The target is polynucleotide kinase: MRQWIAVDLDGTLAKYNGCVDELRIGEPVEPMVARVREWLKRGIEVRIFTARVAEGAWNIDATRRDVTRARREVEDWCERHIGVRLAVTNMKDYGMVELWDDRAVQVVPNTGLRADGGI

The starting nanobody, numbered sequentially along its chain: QVQLQESGGGTVQPGGSLKLSCSAAPELIRRINAMGWFRQAPGQEREFVAGIFWDSGTAYYADSVKGRFTISRDNAMNAVYLQMNSVKAEDTAVYYCAARDVSNLGSFEGPYDYWGQGTQVTVSS

A model of the two together, with the target as the first chain:
Amino acid sequence: MRQWIAVDLDGTLAKYNGCVDELRIGEPVEPMVARVREWLKRGIEVRIFTARVAEGAWNIDATRRDVTRARREVEDWCERHIGVRLAVTNMKDYGMVELWDDRAVQVVPNTGLRADGGI
Amino acid sequence: QVQLQESGGGTVQPGGSLKLSCSAAPELIRRINAMGWFRQAPGQEREFVAGIFWDSGTAYYADSVKGRFTISRDNAMNAVYLQMNSVKAEDTAVYYCAARDVSNLGSFEGPYDYWGQGTQVTVSS
């Protein structure tokens, strides 16, 4: 099975202050960028997992053009800061083996319990 | 039974362009996560040129070819391509299509698991 790691953009790979104003992507979070570079060097496929490319992400009048622009800007950002134009998606598939996201809660499989011991 | 078949090699003038193609057997496609091109000049070790992840289309290039070569793939045709532009004498080599098994834990630029027979590219004026 073809496997890949999902990496969220805002708040994980790029700095984020709670506002996605004017389509701007923040400065790189250097430890996370370095981690992605190392994975790529080792032949691990990485994809950016972001709501920025979801239909309707911007407003009710959003068009295919707005999503296309957002995708291009994320790809360009990756080329500038990582050196590779990474694929961008807002969808899981069965090949997604890890998710790196500042808003994720890890669960212990088949238990409903948080891996960090919380409720 | 041929798993990988290259075509498109030949002679090209410096500064010119050439496009290489490689078709993969359907059963091989199910076992791999990437395809790519390696090359070997006489008296030298085989070296990575470019690779592409099959599902995402994410592409990597050796520093020596960045900006000049473009790798692409066609999922429907089970094919990978190498567009070679602005070729130099140093690009003269046998070019090998190769495919990376999903179980390969080595570097993306390291040896792949399945290999074509190679196609000669000669850059001469």
């Amino acid at each position: 099975m073809r496997q890949w790691i999902a990496v969220d953009l805002d708040g994980t790979l790029a700095k984020y202050n709670g506002c996605v104003d004017e389509l701007r992507i923040g400065e790189p979070v250097e430890p996370m960028v370095a981690r992605v570079r190392e994975w790529l060097k080792r032949g691990i496929e990485v994809r950016i997992f972001t709501a920025r490319v979801a239909e309707g992400a911007w407003n009710i009048d959003a068009t295919r053009r707005d999503v296309t622009r957002a995708r291009r800007e994320v790809e360009d950002w990756c080329e500038r800061h990582i050196g590779v134009r990474l694929a961008v998606t807002n969808m899981k598939d069965y090949g997604m083996v890890e998710l790196w996201d500042d808003r994720a809660v890890q669960v212990v499989p088949n238990t409903g319990l948080r891996a960090d011991g919380g409720i | 039974q041929v798993q990988l078949q290259e075509s498109g090699g030949g002679t090209v003038q410096p500064g010119g362009s050439l496009k290489l193609s490689c078709s993969a057997a359907p059963e091989l496609i199910r076992r791999i996560n990437a395809m790519g091109w390696f090359r070997q000049a006489p008296g030298q070790e085989r070296e990575f040129v470019a690779g592409i992840f099959w599902d995402s289309g994410t592409a990597y290039y050796a520093d020596s070819v960045k900006g000049r070569f473009t790798i692409s793939r066609d999922n429907a045709m089970n094919a990978v391509y190498l567009q070679m532009n602005s070729v130099k004498a140093e690009d003269t080599a046998v070019y090998y299509c190769a495919a990376r098994d999903v179980s390969n834990l080595g570097s993306f630029e390291g040896p792949y698991d399945y290999w074509g027979q190679g196609t000669q590219v000669t850059v001469s004026s």

All structures and binding effects here are computed estimates, and none has been tested in the lab.

The first design makes three swaps in the binder's CDR3 loop: p.Arg100Phe, p.Val102Ile and p.Gly106Asp. Arg100 rests against target Gly43 and hydrogen-bonds to its backbone, while Val102 grazes target Met1 and Arg2, and Gly106 grazes target Arg42. Should these swaps be made, recognition of the target is predicted to deteriorate. The variant has no reliable bound position, so the starting nanobody stays as the baseline. Phenylalanine cannot supply arginine's hydrogen bond, though the other swaps may share the blame.

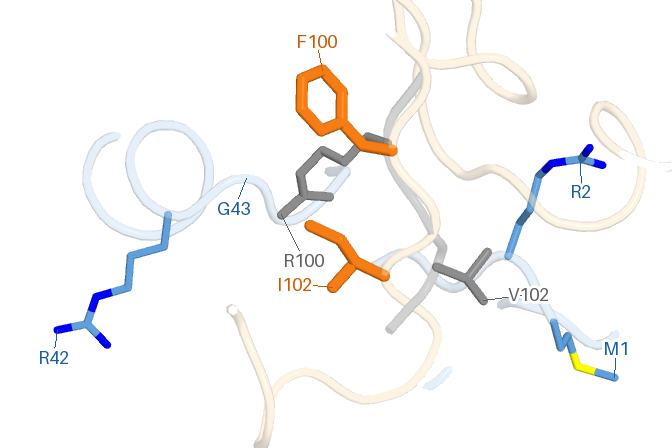
Swaps p.Arg100Phe and p.Val102Ile, overlaid on the baseline pose, with old side chains gray, new ones orange, and target Met1, Arg2, Arg42 and Gly43 blue. Throughout, dashed lines are the polar contacts of just the one model drawn; the description keeps to bonds found in a majority of the models.

Next come p.Arg100Lys, p.Val102Ile and p.Phe108Tyr. Binder Arg100 and Phe108 both lean on target Gly43, and Val102 skims the target's N-terminus. The variant shows sharply reduced predicted binding, and its placement is uncertain. Lysine keeps the charge but lacks arginine's flat hydrogen-bonding head, one possible cost among these conservative-looking swaps.

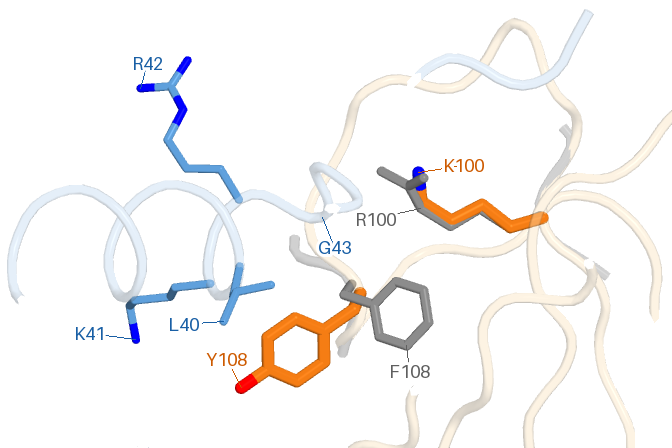
Swaps p.Phe108Tyr and p.Arg100Lys beside target Leu40, Lys41, Arg42 and Gly43.

Another design combines p.Phe53Tyr and p.Asp55Ser in CDR2 with p.Arg100His. Phe53 lies against target Glu45, Asp55 forms a salt bridge with target Arg2, and Arg100 holds the target's Gly43 backbone. Following these swaps, the target is expected to be bound far worse than by the baseline. No dependable complex emerges, perhaps because separate parts of the interface are disturbed at once.

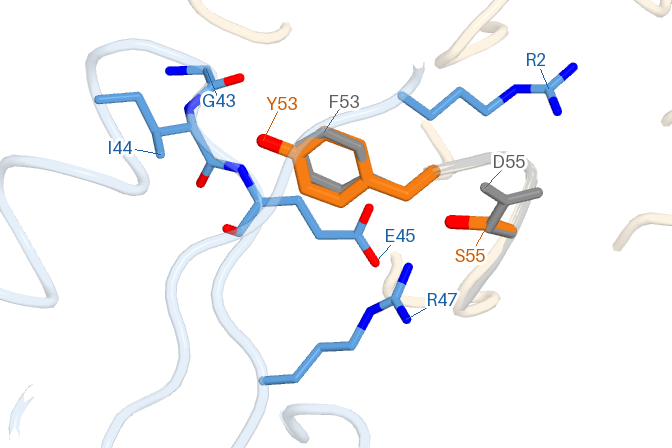
Swaps p.Asp55Ser and p.Phe53Tyr, overlaid on the baseline pose near target Arg2, Glu45 and Arg47.

On its own, p.Asp55Ile replaces the aspartate paired with target Arg2. The change seems to hurt predicted binding badly, leaving no clear docking position. The salt bridge is necessarily gone, but what replaces it may matter too: a branched, greasy side chain is an awkward neighbor for a charged arginine.

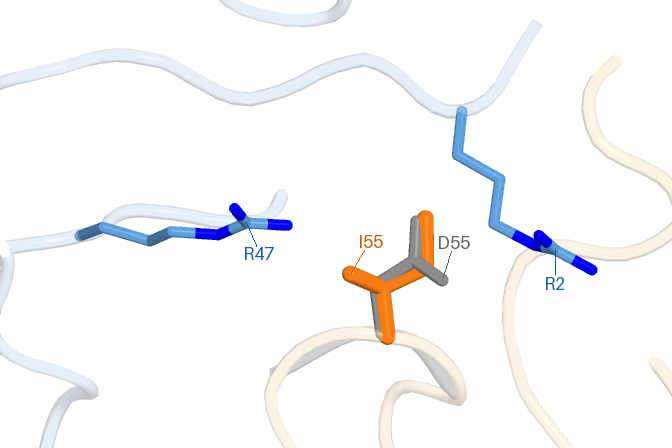
Swap p.Asp55Ile, overlaid on the baseline pose near target Arg2 and Arg47.

The swaps p.Val102Lys and p.Leu105Ser alter CDR3 residues that only brush the target, Val102 at its Met1 and Arg2, and Leu105 at its Arg42. Should both be made, recognition is predicted to deteriorate steeply. The binder cannot be placed reliably, and such light original contacts hardly explain the loss, although lysine might be repelled by target Arg2.

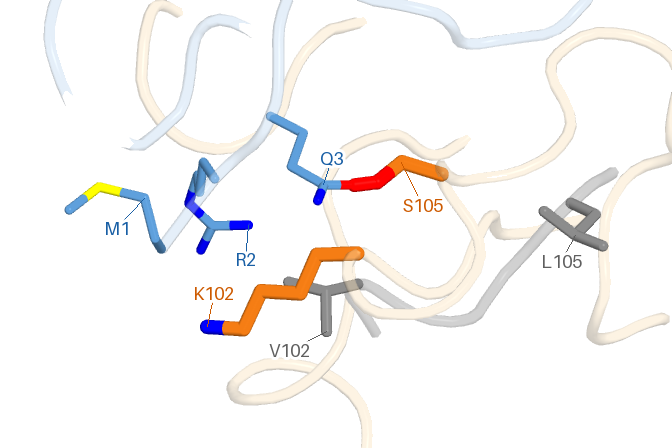
Swaps p.Val102Lys and p.Leu105Ser with target Met1, Arg2 and Gln3.

The next design carries p.Ser56Thr, p.Arg100Ala and p.Ser107Gly. Each old residue makes a hydrogen bond: Ser56 to target Glu45, Arg100 to the target's Gly43 backbone, and Ser107 to its Lys41 backbone. The variant shows reduced modeled binding, with no settled arrangement. Threonine retains a hydroxyl, whereas alanine and glycine offer no side-chain hydrogen bonds, which plausibly loosens CDR3.

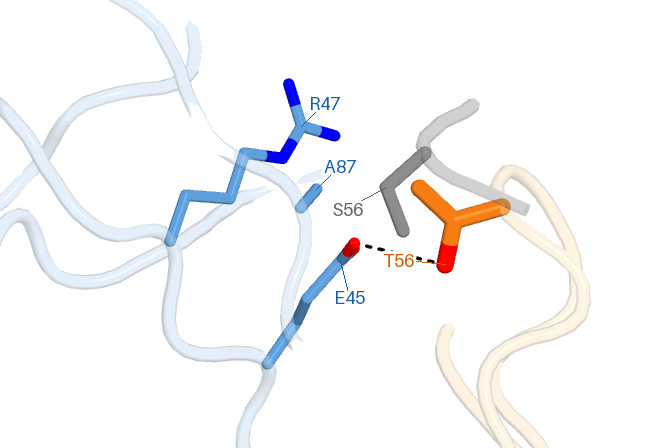
Swap p.Ser56Thr with target Glu45, Arg47 and Ala87.

With p.Thr58Phe and p.Val102Leu, two lightly engaged residues grow larger. Thr58 skirts the target from Val84 to Ala87, and Val102 sits by target Met1 and Arg2. Following these swaps, the target is predicted to be bound much less well than by the baseline. There is no trustworthy pose to inspect, but a light contact need not mean there is room for more bulk.

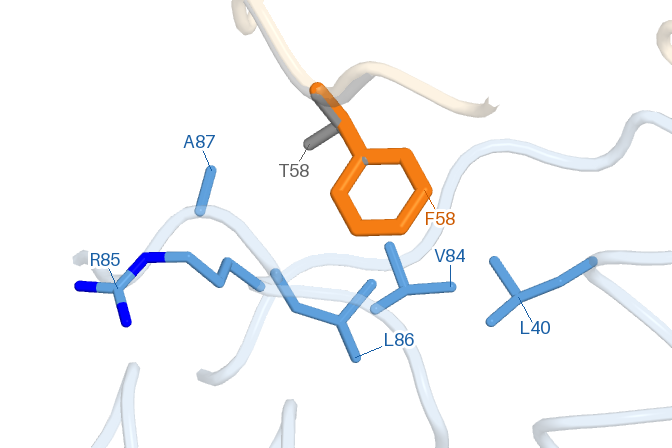
Swap p.Thr58Phe, overlaid on the baseline pose near target Leu40 and Val84 through Ala87.

The pair p.Phe53Tyr and p.Phe108Tyr adds a hydroxyl to the rings that meet target Glu45 and Gly43, respectively. The change seems to hurt greatly in the prediction, and the binder finds no convincing seat. Burying a hydroxyl without a partner is costly, and that could be happening at either ring.

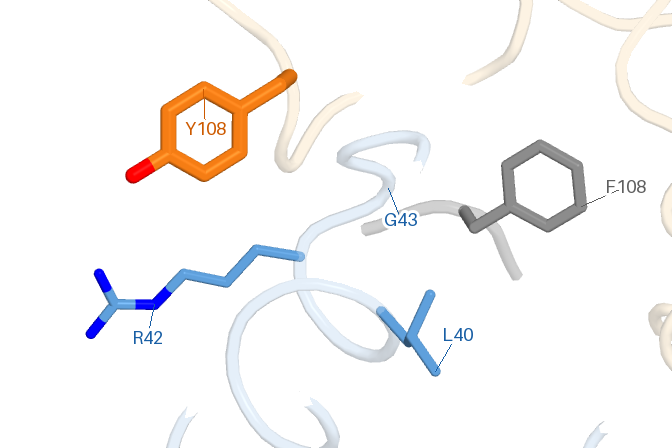
Swap p.Phe108Tyr, overlaid on the baseline pose near target Leu40, Arg42 and Gly43.

The single swap p.Phe53Ile trades the ring against target Glu45 for a branched aliphatic group. Should it be made, recognition is expected to deteriorate severely. No secure pose results, suggesting that hydrophobicity alone is insufficient here and that the ring's flat shape or reach matters.

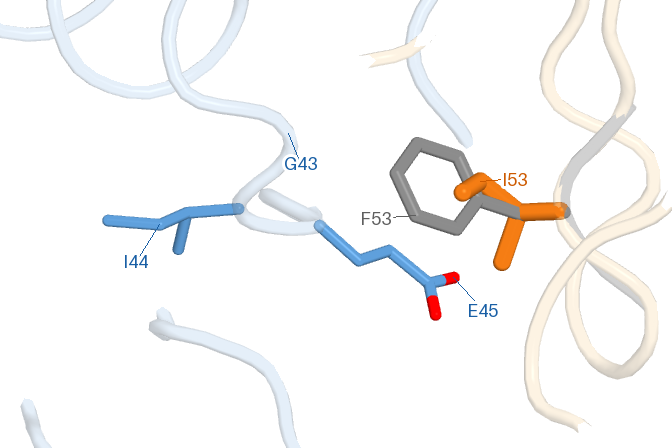
Swap p.Phe53Ile, overlaid on the baseline pose near target Gly43, Ile44 and Glu45.

At the same position, p.Phe53His offers target Glu45 a smaller, more polar ring. This variant shows greatly reduced predicted binding, again without a definite placement. Taken with the isoleucine result, it implies that the site prefers a side chain that is both aromatic and nonpolar.

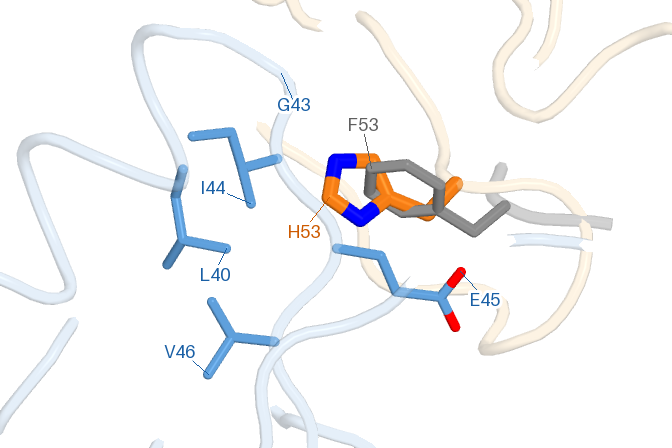
Swap p.Phe53His with target Leu40 and Gly43 through Val46.

Farther along CDR2, p.Tyr60Phe removes the hydroxyl from a ring resting on target Val84. Following this swap, the target is predicted to be bound better than by the baseline. Phe60 keeps that contact and also meets target Leu40, probably because a wholly nonpolar ring suits these hydrophobic side chains. This design becomes the baseline.

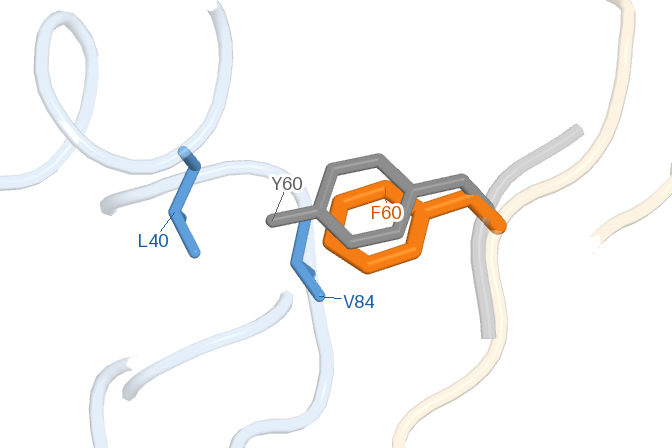
Swap p.Tyr60Phe with target Leu40 and Val84.

Onto that background go p.Asn33Ile, p.Thr58Arg and p.Leu105Tyr. Asn33, in CDR1, lies against target Arg2, and Leu105 grazes target Arg42. Thr58 now touches target Leu86 and hydrogen-bonds to the target's Ala87 backbone. The combined change seems to hurt computed binding badly, and the pose becomes uncertain. A long arginine is unlikely to reproduce threonine's short hydrogen bond, but its effect cannot be separated from the others.

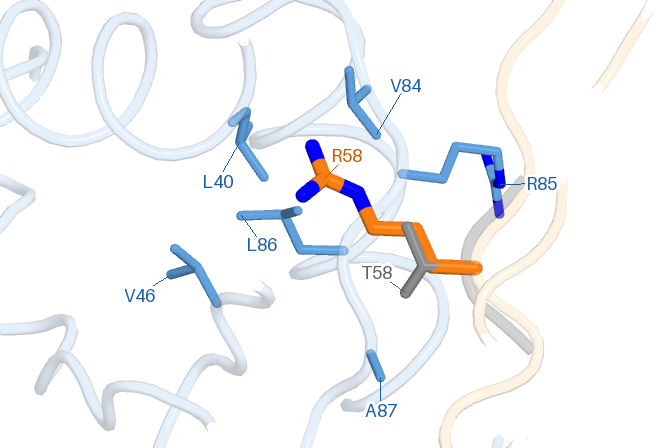
Swap p.Thr58Arg, overlaid on the baseline pose near target Leu40, Val46 and Val84 through Ala87.

Another design pairs p.Ser56Thr with p.Leu105Phe. Ser56 hydrogen-bonds to target Glu45, while Leu105 makes glancing contact with target Arg42. Should these swaps be made, recognition is predicted to deteriorate. Thr56 keeps the bond and adds packing against target Arg47 and Ala87, while Phe105 remains barely engaged. Binder Asp55 gains a salt bridge to target Arg47 but also comes close to target Glu45. Repulsion between those acids may offset the gains, though the contacts give no firm answer.

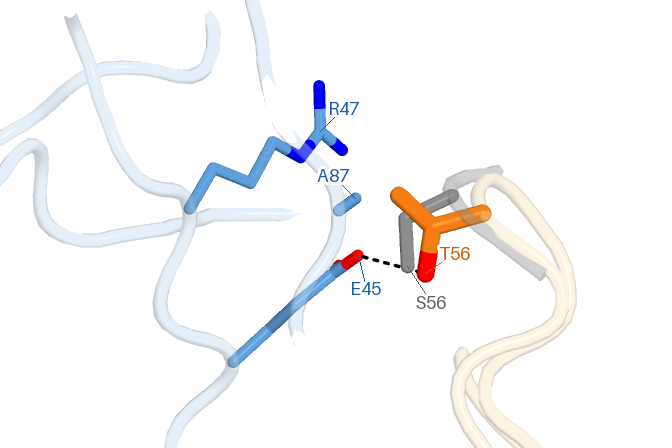
Swap p.Ser56Thr beside target Glu45, Arg47 and Ala87.

Still starting from the Phe60 baseline, the next design introduces p.Asp55Gly, p.Ser56Thr and p.Glu109Gly. Asp55 presses against target Arg2 in a salt bridge, Ser56 bonds to target Glu45, and Glu109 has no consistent partner. The variant shows improved predicted binding and becomes the baseline.

The new residues do little directly: Gly55 skims target Arg2 and Glu45, Thr56 brushes target Glu45, Arg47 and Ala87, and Gly109 just reaches target Arg42. Instead, the binder shifts. Its Asn33 now hydrogen-bonds to the target's Gln3 backbone, its Ala34 meets target Gly43, and its framework Phe48 meets target Lys41. In exchange, binder Ile29 loses its backbone bond to target Arg2, and Thr58 gives up its hold on target Leu86 and Ala87. Trimming two acids to flexible glycines may permit this new fit, but no single swap can take the credit.

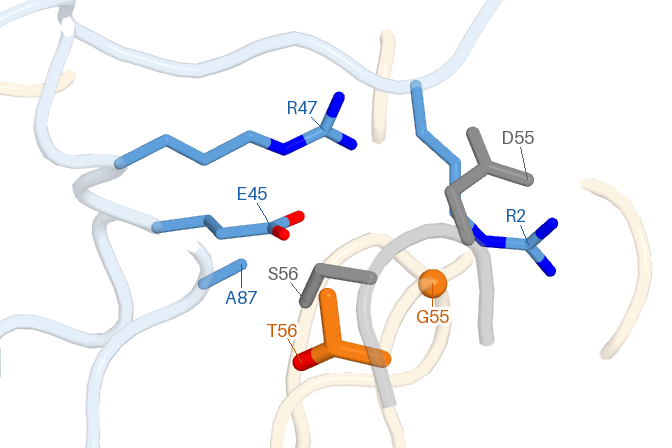
Swaps p.Ser56Thr and p.Asp55Gly with target Arg2, Glu45, Arg47 and Ala87.

From there, p.Gly55Leu puts a side chain back where glycine lightly touches target Arg2 and Glu45. Following this swap, the target is expected to be bound far worse than by the baseline, and no credible pose remains. As with isoleucine earlier, hydrophobic bulk appears ill suited to this charged spot.

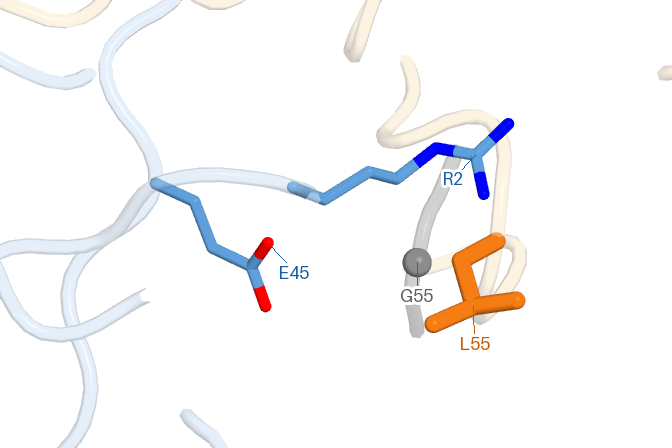
Swap p.Gly55Leu, overlaid on the baseline pose near target Arg2 and Glu45.

Keeping Gly55, another design combines p.Leu105Phe and p.Phe108Thr. In the shifted baseline, Leu105 rests on target Gln3, while Phe108 nestles among target Ile5, Trp39, Ile44 and Glu98 and makes a backbone hydrogen bond to target Arg42. The change seems to help predicted binding, and both swaps are kept.

Phe105 now spreads across target Gln3, Trp4, Ile44 and Val97. Thr108 makes no lasting contact, but neighboring Ser107 settles against target Trp39 and hydrogen-bonds to target Glu98 through both backbone and side chain. Moving the aromatic bulk along CDR3 may let the loop fit more closely. Since p.Leu105Phe also appears in an earlier, unsuccessful design, its value probably depends on the shifted pose, the smaller residue at 108, or both.

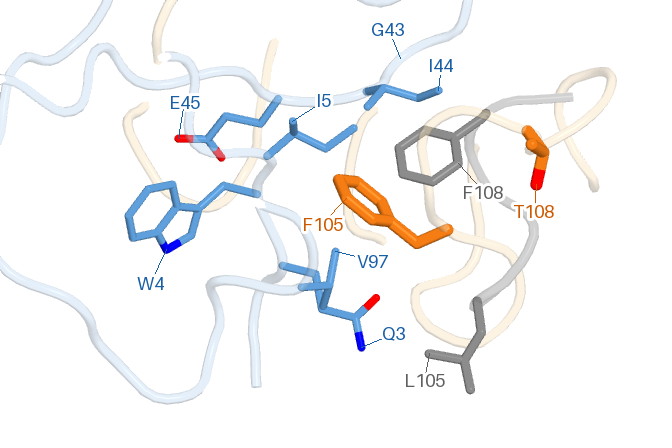
Swaps p.Leu105Phe and p.Phe108Thr with target Gln3, Trp4, Ile5, Ile44 and Val97.

The best design overall carries p.Asp55Gly, p.Ser56Thr, p.Tyr60Phe, p.Leu105Phe, p.Phe108Thr and p.Glu109Gly. It is predicted to bind far better than the starting nanobody, through a confidently modeled interface.

Its sequence is: QVQLQESGGGTVQPGGSLKLSCSAAPELIRRINAMGWFRQAPGQEREFVAGIFWGTGTAFYADSVKGRFTISRDNAMNAVYLQMNSVKAEDTAVYYCAARDVSNFGSTGGPYDYWGQGTQVTVSS

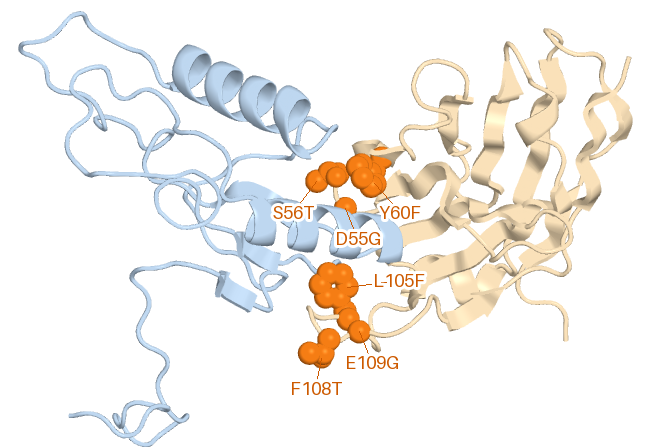
The whole final complex, with the target pale blue, the binder pale orange, and side chains that differ from the start as orange spheres.

For this target, the predictions favor nonpolar aromatic rings on and around the stretch from its Leu40 to Glu45. Binder Phe53 covers target Leu40 and Gly43 through Glu45, Phe60 covers target Leu40, Lys41 and Val84, and Phe105, accompanied by a small residue at 108, reaches target Trp4, Ile44 and Val97.

Around those rings, the models favor hydrogen-bonding groups. Binder Arg100 and Tyr112 engage the target backbone from Lys41 to Gly43, and the small hydroxyl residues Thr56 and Ser107 meet target Glu45 and Glu98. Binder Ile32, Asn33 and Trp54 hold the target's N-terminus, while framework Asp63 and Lys66 form salt bridges with target Arg37 and Glu79.

The predictions argue against replacing binder Phe53 or putting hydrophobic bulk at 55, where glycine works in company with Thr56 and Gly109. They also suggest caution at binder Arg100, Val102 and Thr58: every design that alters them fares worse, although none tests those swaps alone.